The target is a bacterial cysteine-rich small domain protein.

Target sequence: MSEYYKFFQNKKCEYFPCHKGIPEEDFNCLFCYCPLYTLGKSCGGNCEFLENGVKSCMKCGFPHQRSNYDKIISRFQEIIAVMAASDKGDMPHEM

Starting minibinder: SEKEEPIREIQKTIRQMQELVRLLRRQVKKRPGSAQSKVYRKMIRSYEEKIRYLQDALRELQN

Predicted complex (target, then binder):
């Protein structure tokens, strides 16, 4: 059973729905720009790395499937921890 | 109460999205002109909109 706060559609987006294969009534934008992006190769999704080394998830419809809400929300603590550790561990000597 | 669990979950999600935005902003500040930071700026804007959406949903449940 989906609850109102777990589902969001940005119908003003020029590209809505930006992925095929998901019925419109199940197309969730709540996690557009998926937060698992920050996990790099460990996200478990369908990602690519562009020529400039930047990760692209343009072919990944995983965050848009309404039924994947719990799979994403359950990993938010991991996302925060990885980002916080990266912030602290990357300080250069030049300050 | 039957409203307490949804309220608690929305509040937690808002806090997590706010923390994500804060950490993304720190990464952008380190390398503001990088291609990676262009992606992070789009993420920040996206999650700021969702935080507002969830705050509105929270207000309606509490009224």
């Amino acid at each position: 059973m989906s609850e109102y706060y777990k589902f969001f559609q940005n119908k003003k987006c020029e590209y809505f729905p930006c992925h095929k294969g998901i019925p419109e009534e199940d197309f969730n934008c709540l996690f557009c720009y998926c937060p698992l992006y920050t996990l790099g190769k460990s996200c478990g999704g369908n990602c690519e790395f562009l020529e400039n080394g930047v990760k692209s998830c343009m072919k990944c419809g995983f965050p848009h499937q309404r039924s994947n809400y719990d799979k994403i929300i359950s990993r938010f603590q991991e996302i925060i921890a990885v980002m916080a550790a990266s912030d602290k561990g990357d300080m250069p000597h030049e300050m | 109460s039957e409203k307490e669990e949804p309220i608690r979950e929305i509040q937690k999600t808002i806090r997590q999205m706010q923390e994500l935005v804060r950490l993304l902003r720190r990464q952008v500040k380190k390398r503001p002109g990088s291609a990676q930071s262009k992606v992070y700026r789009k993420m920040i804007r996206s999650y700021e909109e969702k935080i507002r959406y969830l705050q509105d949903a929270l207000r309606e449940l509490q009224n």

All structures and binding outcomes here were predicted by computer, and none was measured.

## Round 1

Together, L23Q, L24D and Y53I pushed predicted binding downward. In the binder's first helix, Leu23 had rested against the target's Ile80, Met83 and Ala84, whereas polar glutamine kept only Met83. Position 24 remained marginal. In the second helix, Ile53 still met the target's Phe8 but could not form tyrosine's hydrogen bond to the Phe7 backbone.

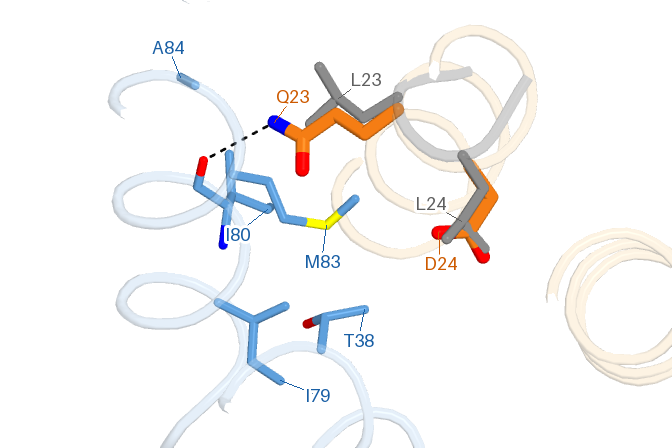
L23Q and L24D near the target's Ile80, Met83 and Ala84, with old side chains gray, new ones orange and target residues blue. In every panel, a dashed line is a polar contact in that particular model; the discussion ignores those that don't recur across predictions.

## Round 2

The combination M17Y, K42Y and Y53I impaired predicted binding. Flexible Met17 had bridged the target's Phe31 and Phe76, but the stiffer tyrosine reached only Phe76. Binder position 42 stayed against the target's Tyr33, and Ile53 again lacked the backbone hydrogen bond.

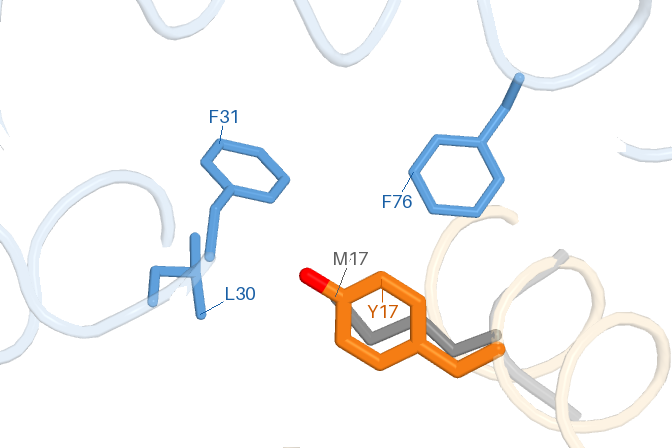
M17Y beside the target's Leu30, Phe31 and Phe76.

## Round 3

Following E9L, L23F and R26Q, binding was expected to be weaker than with the running best. Leu9 could not reproduce glutamate's hydrogen bonds to the target's Tyr5 and Tyr69, and neutral Gln26 forfeited a salt bridge to its Asp87. Phe23, like glutamine earlier, retained only the target's Met83, suggesting that shape mattered here as well as hydrophobicity.

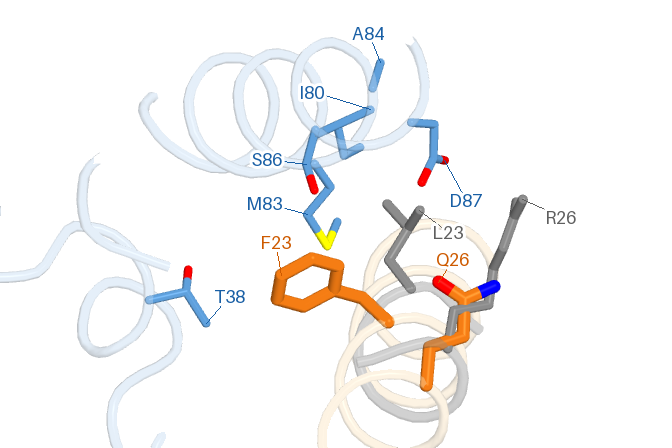
L23F and R26Q near the target's Met83 and Asp87.

## Round 4

E9V, Q16E and M17P moved predicted binding little either way. Glu16 kept the target's Phe76, reached Ile80 and hydrogen-bonded to Gln77. That gain may have offset Val9's missing hydrogen bonds and Pro17's loss of the target's Phe31. The starting design remained the running best.

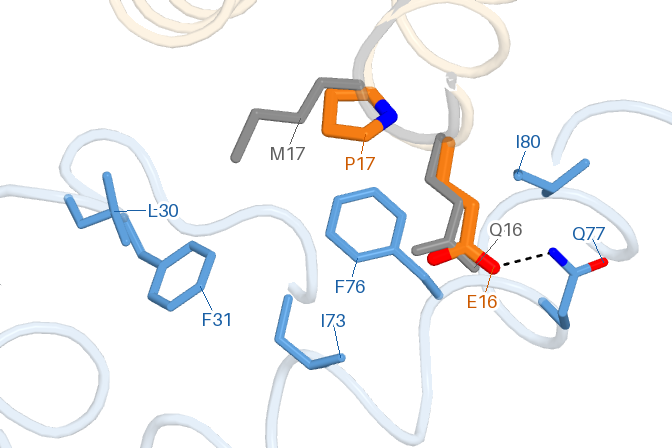
Q16E and M17P near the target's Phe31, Phe76, Gln77 and Ile80.

## Round 5

The mutations P6E, T13I and V39A left predicted binding about the same. Glu6 lay against the target's Tyr5 as proline had, Ile13 traded the target's Ile73 for Tyr5, and the shorter Ala39 only grazed its Tyr37. These side chains appeared to allow some latitude.

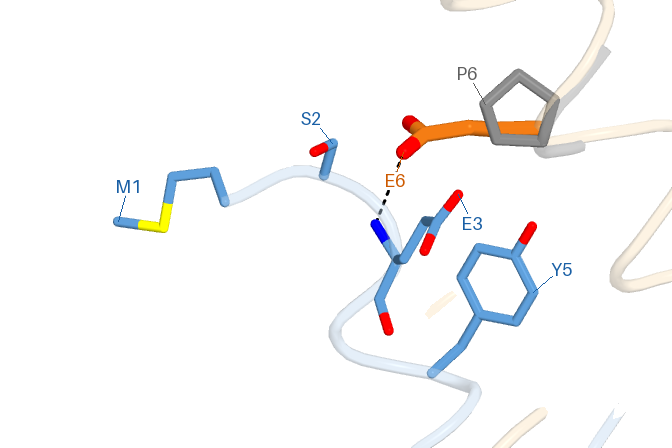
P6E beside the target's Ser2, Glu3 and Tyr5.

## Round 6

After R26Y, Y40F and L54T, the target was predicted to be bound less well than by the running best. Tyr26 touched the target's Asp87 but had no positive charge to pair with it, and small, polar Thr54 lost leucine's contact with Tyr5. Either seemed a likelier cause than Phe40, which preserved the contact with the target's Tyr37.

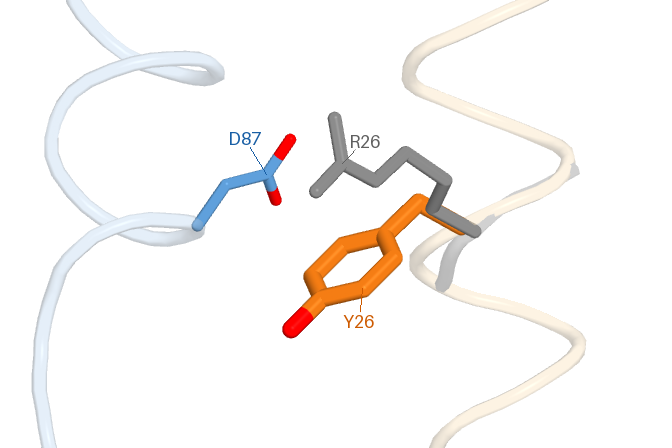
R26Y beside the target's Asp87.

## Round 7

Q16E, K50D and Y53F pushed predicted binding upward and were carried forward. Glu16 again added the target's Gln77 and Ile80. Asp50 exchanged lysine's hydrogen bonds to the target backbone at Cys29, Leu30 and Cys32 for one at Phe31. Phe53 gave up its bond to the target's Phe7 but spread from Phe8 onto Tyr5 and Leu30. A broad ring may therefore have mattered more than the hydroxyl, although no mutation was tested alone.

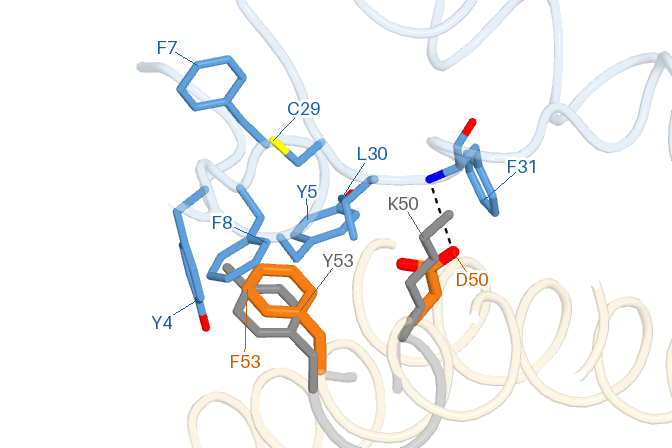
Y53F and K50D near the target's Tyr5, Phe8, Leu30 and Phe31.

## Round 8

The combination P6F, Y40E and A57H weakened predicted binding. Phe6 extended from the target's Tyr5 to Met1 and Ser2, and His57 added Tyr4. Glu40, however, abandoned the target's Tyr37. Replacing a ring with a charged group beside that aromatic residue plausibly outweighed the gains.

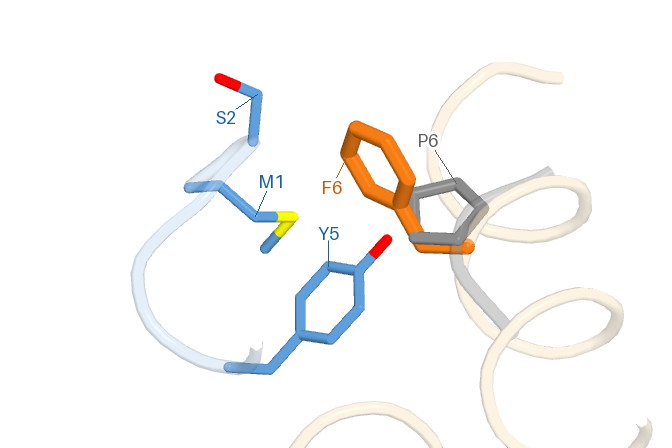
P6F beside the target's Met1, Ser2 and Tyr5.

## Round 9

Following R31Y, Q36I and Y47Q, the target was expected to be bound about as well as by the running best, which was retained. Tyr31, in the binder's loop, gained a hydrogen bond to the target's Asp90, while Ile36 lost one to Tyr37 but stayed beside it. Gln47 shifted from the target's Tyr33–Pro35 stretch to Phe31. Gains and losses may have cancelled.

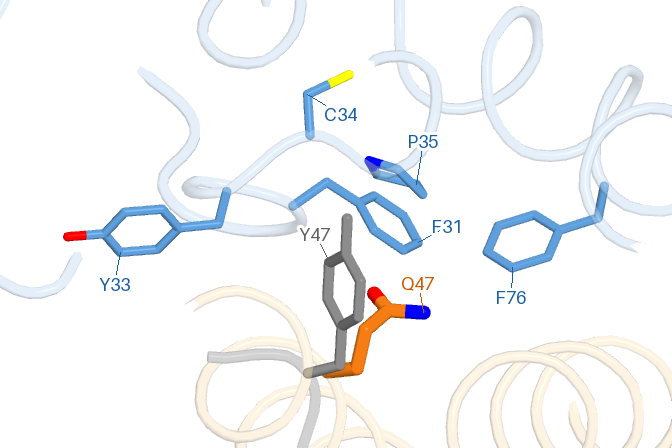
Y47Q near the target's Phe31, Tyr33 and Pro35.

## Round 10

E16M, R31W and L61I sent predicted binding neither up nor down and were not kept. Met16 covered the target's Phe76 and Ile80 without bonding to Gln77, so that hydrogen bond appeared dispensable. Trp31 merely brushed the target, and Ile61 kept leucine's contact with the target's Tyr4.

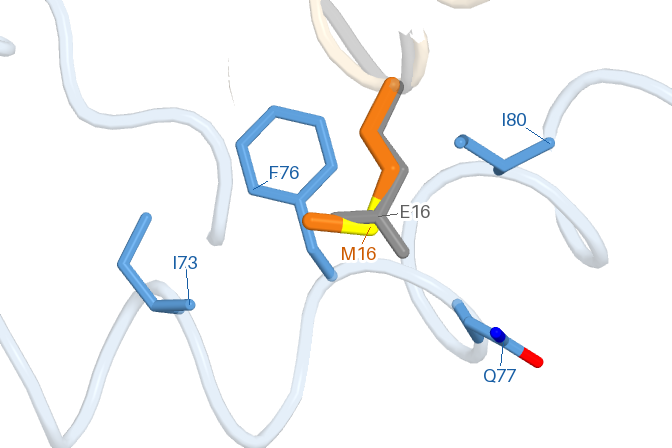
E16M beside the target's Phe76, Gln77 and Ile80.

## Round 11

The mutations L24R, Y40F and L54Y impaired predicted binding. Arg24, replacing a marginal leucine, reached the target's Thr38 and Met83, and Tyr54 engaged its Phe31 and Tyr69. Yet Phe40 drifted from the target's Tyr37, binder Leu20 lost Phe76, and binder Leu23 lost Ile80 and Ala84. The new contacts may have come at the expense of established hydrophobic ones.

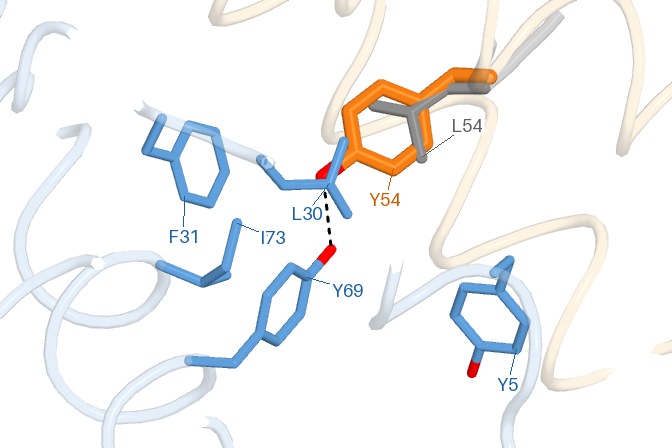
L54Y near the target's Tyr5, Phe31 and Tyr69.

## Round 12

With E16N, F53W and A57K, predicted binding roughly matched that of the running best, which stayed in place. Asn16 reproduced glutamate's contacts, so a negative charge seemed unnecessary there. Trp53 added the target's Phe7 and Lys57 its Tyr4, without evident benefit.

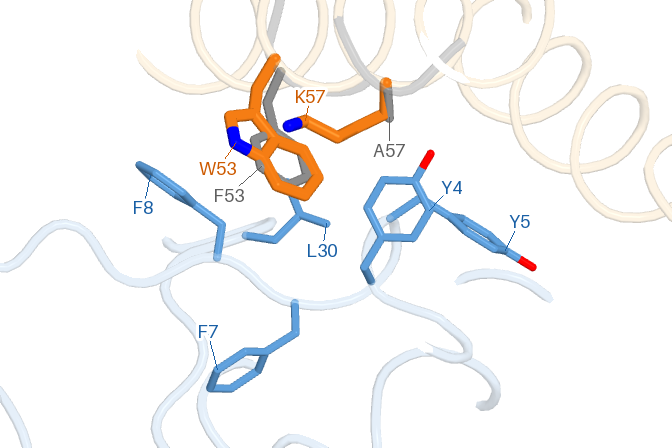
F53W and A57K near the target's Tyr4, Tyr5, Phe7 and Phe8.

## Round 13

L20I, Y40F and L54W raised predicted binding, giving a new running best. Branched Ile20 added the target's Ile80 to Phe76 and Ile79, while Phe40 held its Tyr37. Leu54 had by now only skimmed the target, whereas tryptophan lay against its Phe31 and Tyr69 and hydrogen-bonded to Tyr69 and the Tyr5 backbone. The large indole, with its polar NH, seemed suited to this aromatic site. Y40F had also appeared in two weaker designs, pointing toward positions 20 and 54 without separating them.

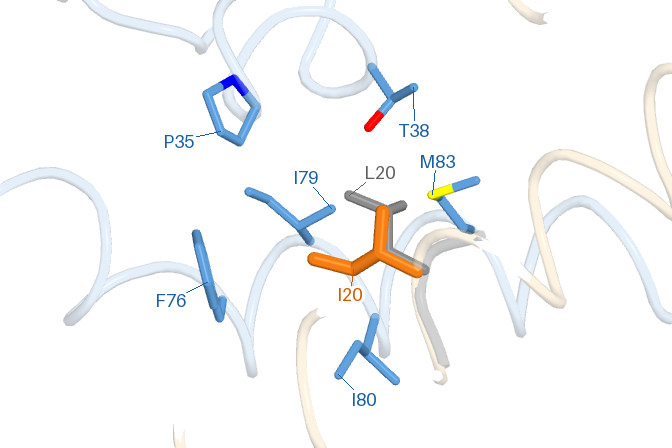
L20I beside the target's Phe76, Ile79 and Ile80.

## Round 14

The combination I20L, K30S and A35F sharply impaired predicted binding. Leu20 retained only the target's Ile79, losing Phe76 and Ile80. Short, neutral Ser30 surrendered lysine's salt bridges to the target's Asp87 and Asp90. Phe35 found the target's Val54, apparently poor compensation.

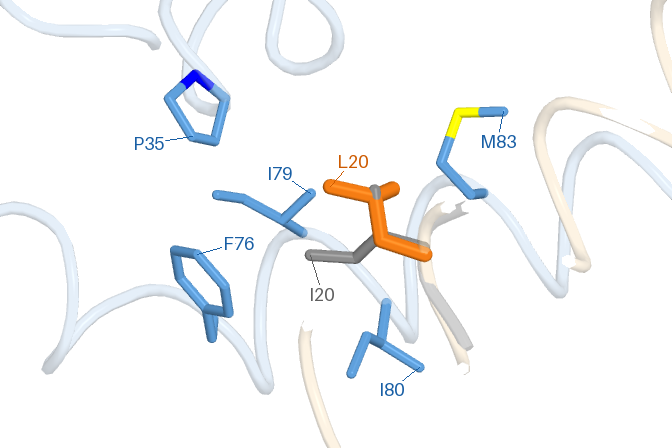
I20L beside the target's Phe76, Ile79 and Ile80.

## Round 15

Following T13S, L24M and Y47F, binding was expected to be about as strong as with the running best, so none was adopted. Binder position 13 stayed peripheral, and Met24 took over leucine's contact with the target's Met83. Phe47 remained against the target's Tyr33 and Pro35 without tyrosine's backbone hydrogen bonds, suggesting, as in round 9, that these were not essential.

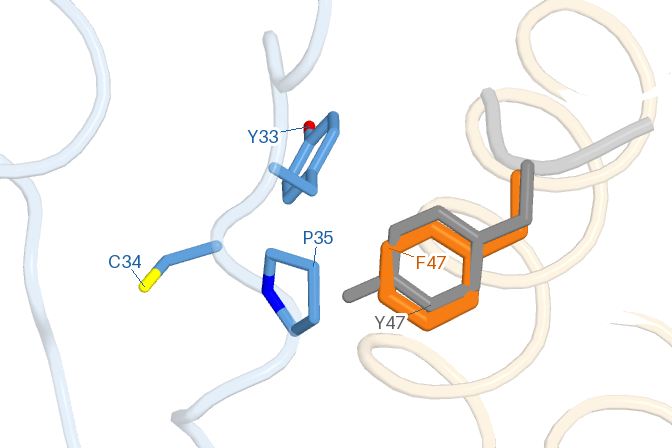
Y47F beside the target's Tyr33, Cys34 and Pro35.

## Round 16

E9V, T13F and W54M drove predicted binding far downward. Val9 lost a hydrogen bond to the target's Tyr5 and a salt bridge to Lys6, while Phe13 gained Ile73 and Phe76. Met54 touched the target's Tyr5 and Leu30 but gave up Phe31, Tyr69 and tryptophan's hydrogen bonds. Since E9V had been tolerated in round 4, losing the indole was a plausible cause, though not an isolated one.

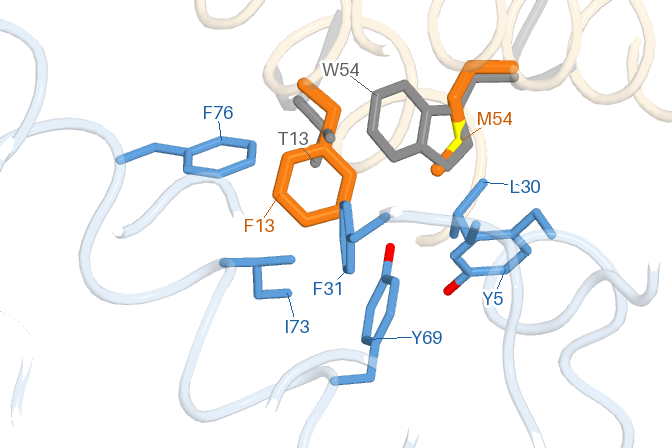
W54M and T13F near the target's Phe31, Tyr69, Ile73 and Phe76.

## Round 17

The mutations M17F, I20K and Q27H greatly weakened predicted binding. Phe17 extended from the target's Phe76 to Phe31, Pro35 and Ile73, and His27 lost an already faint contact. Lys20 hydrogen-bonded to the target's Thr38 and Pro35 backbone but left Ile80. Burying a charge among hydrophobic residues may have cost more than those bonds repaid.

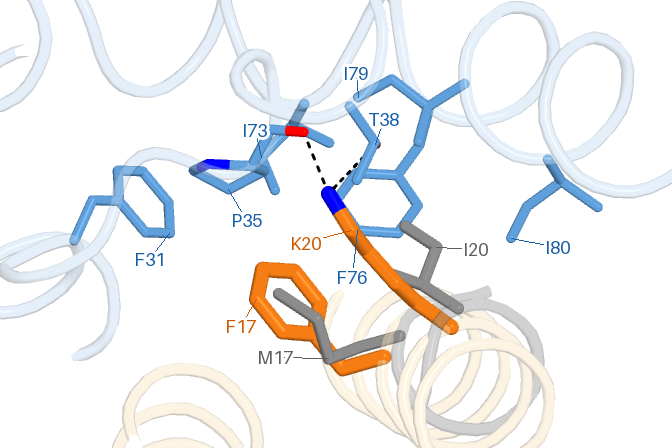
I20K and M17F near the target's Pro35, Thr38, Phe76 and Ile79.

## Round 18

After L23I, M43T and S46M, the target was predicted to be bound far less well than by the running best. Ile23 kept the target's Ile80 and Met83, and Met46 made firmer contact with its Tyr33 than serine had. Met43 had spanned the target's Tyr33 and Tyr37, but the shorter threonine reached only Tyr33. That loss alone did not clearly explain so large a drop.

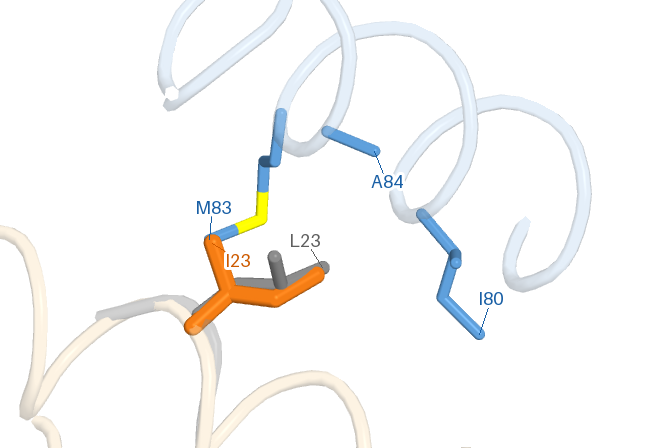
L23I beside the target's Ile80, Met83 and Ala84.

## What the target wants

The best design came from round 13 and carried Q16E, L20I, Y40F, K50D, Y53F and L54W. It was predicted to bind far better than the starting design.

Final sequence: SEKEEPIREIQKTIREMQEIVRLLRRQVKKRPGSAQSKVFRKMIRSYEEDIRFWQDALRELQN

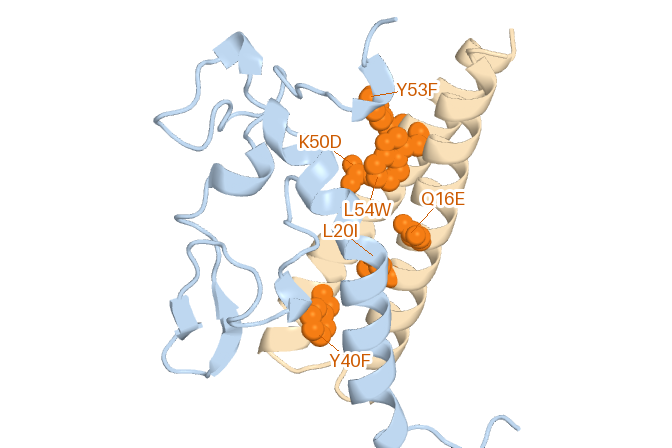
The final complex, with the target pale blue, the binder pale orange and side chains that differ from the start shown as orange spheres.

Although mutations were always tested in groups, the predictions favored a consistent pattern. On the binder's first helix, Met17, Ile20 and Leu23 supplied nonpolar contact with the target's Phe76, Ile79, Ile80 and Met83, while positive Arg26 and Lys30 paired with its Asp87 and Asp90. Position 16 accepted several side chains that reached the target's Phe76 and Ile80.

On the second helix, the predictions favored a ring at 40 and methionine at 43 against the target's Tyr37 and Tyr33. They also favored an aromatic residue at 53 over its Tyr5, Phe8 and Leu30, and tryptophan at 54 against its Phe31 and Tyr69.

The changes to avoid, on these predictions, were charge at binder positions 20 or 40, loss of positive charge at 26 or 30, replacement of Leu23, and smaller side chains at 43, 53 or 54. Extra contacts seldom appeared to help when established ones were sacrificed.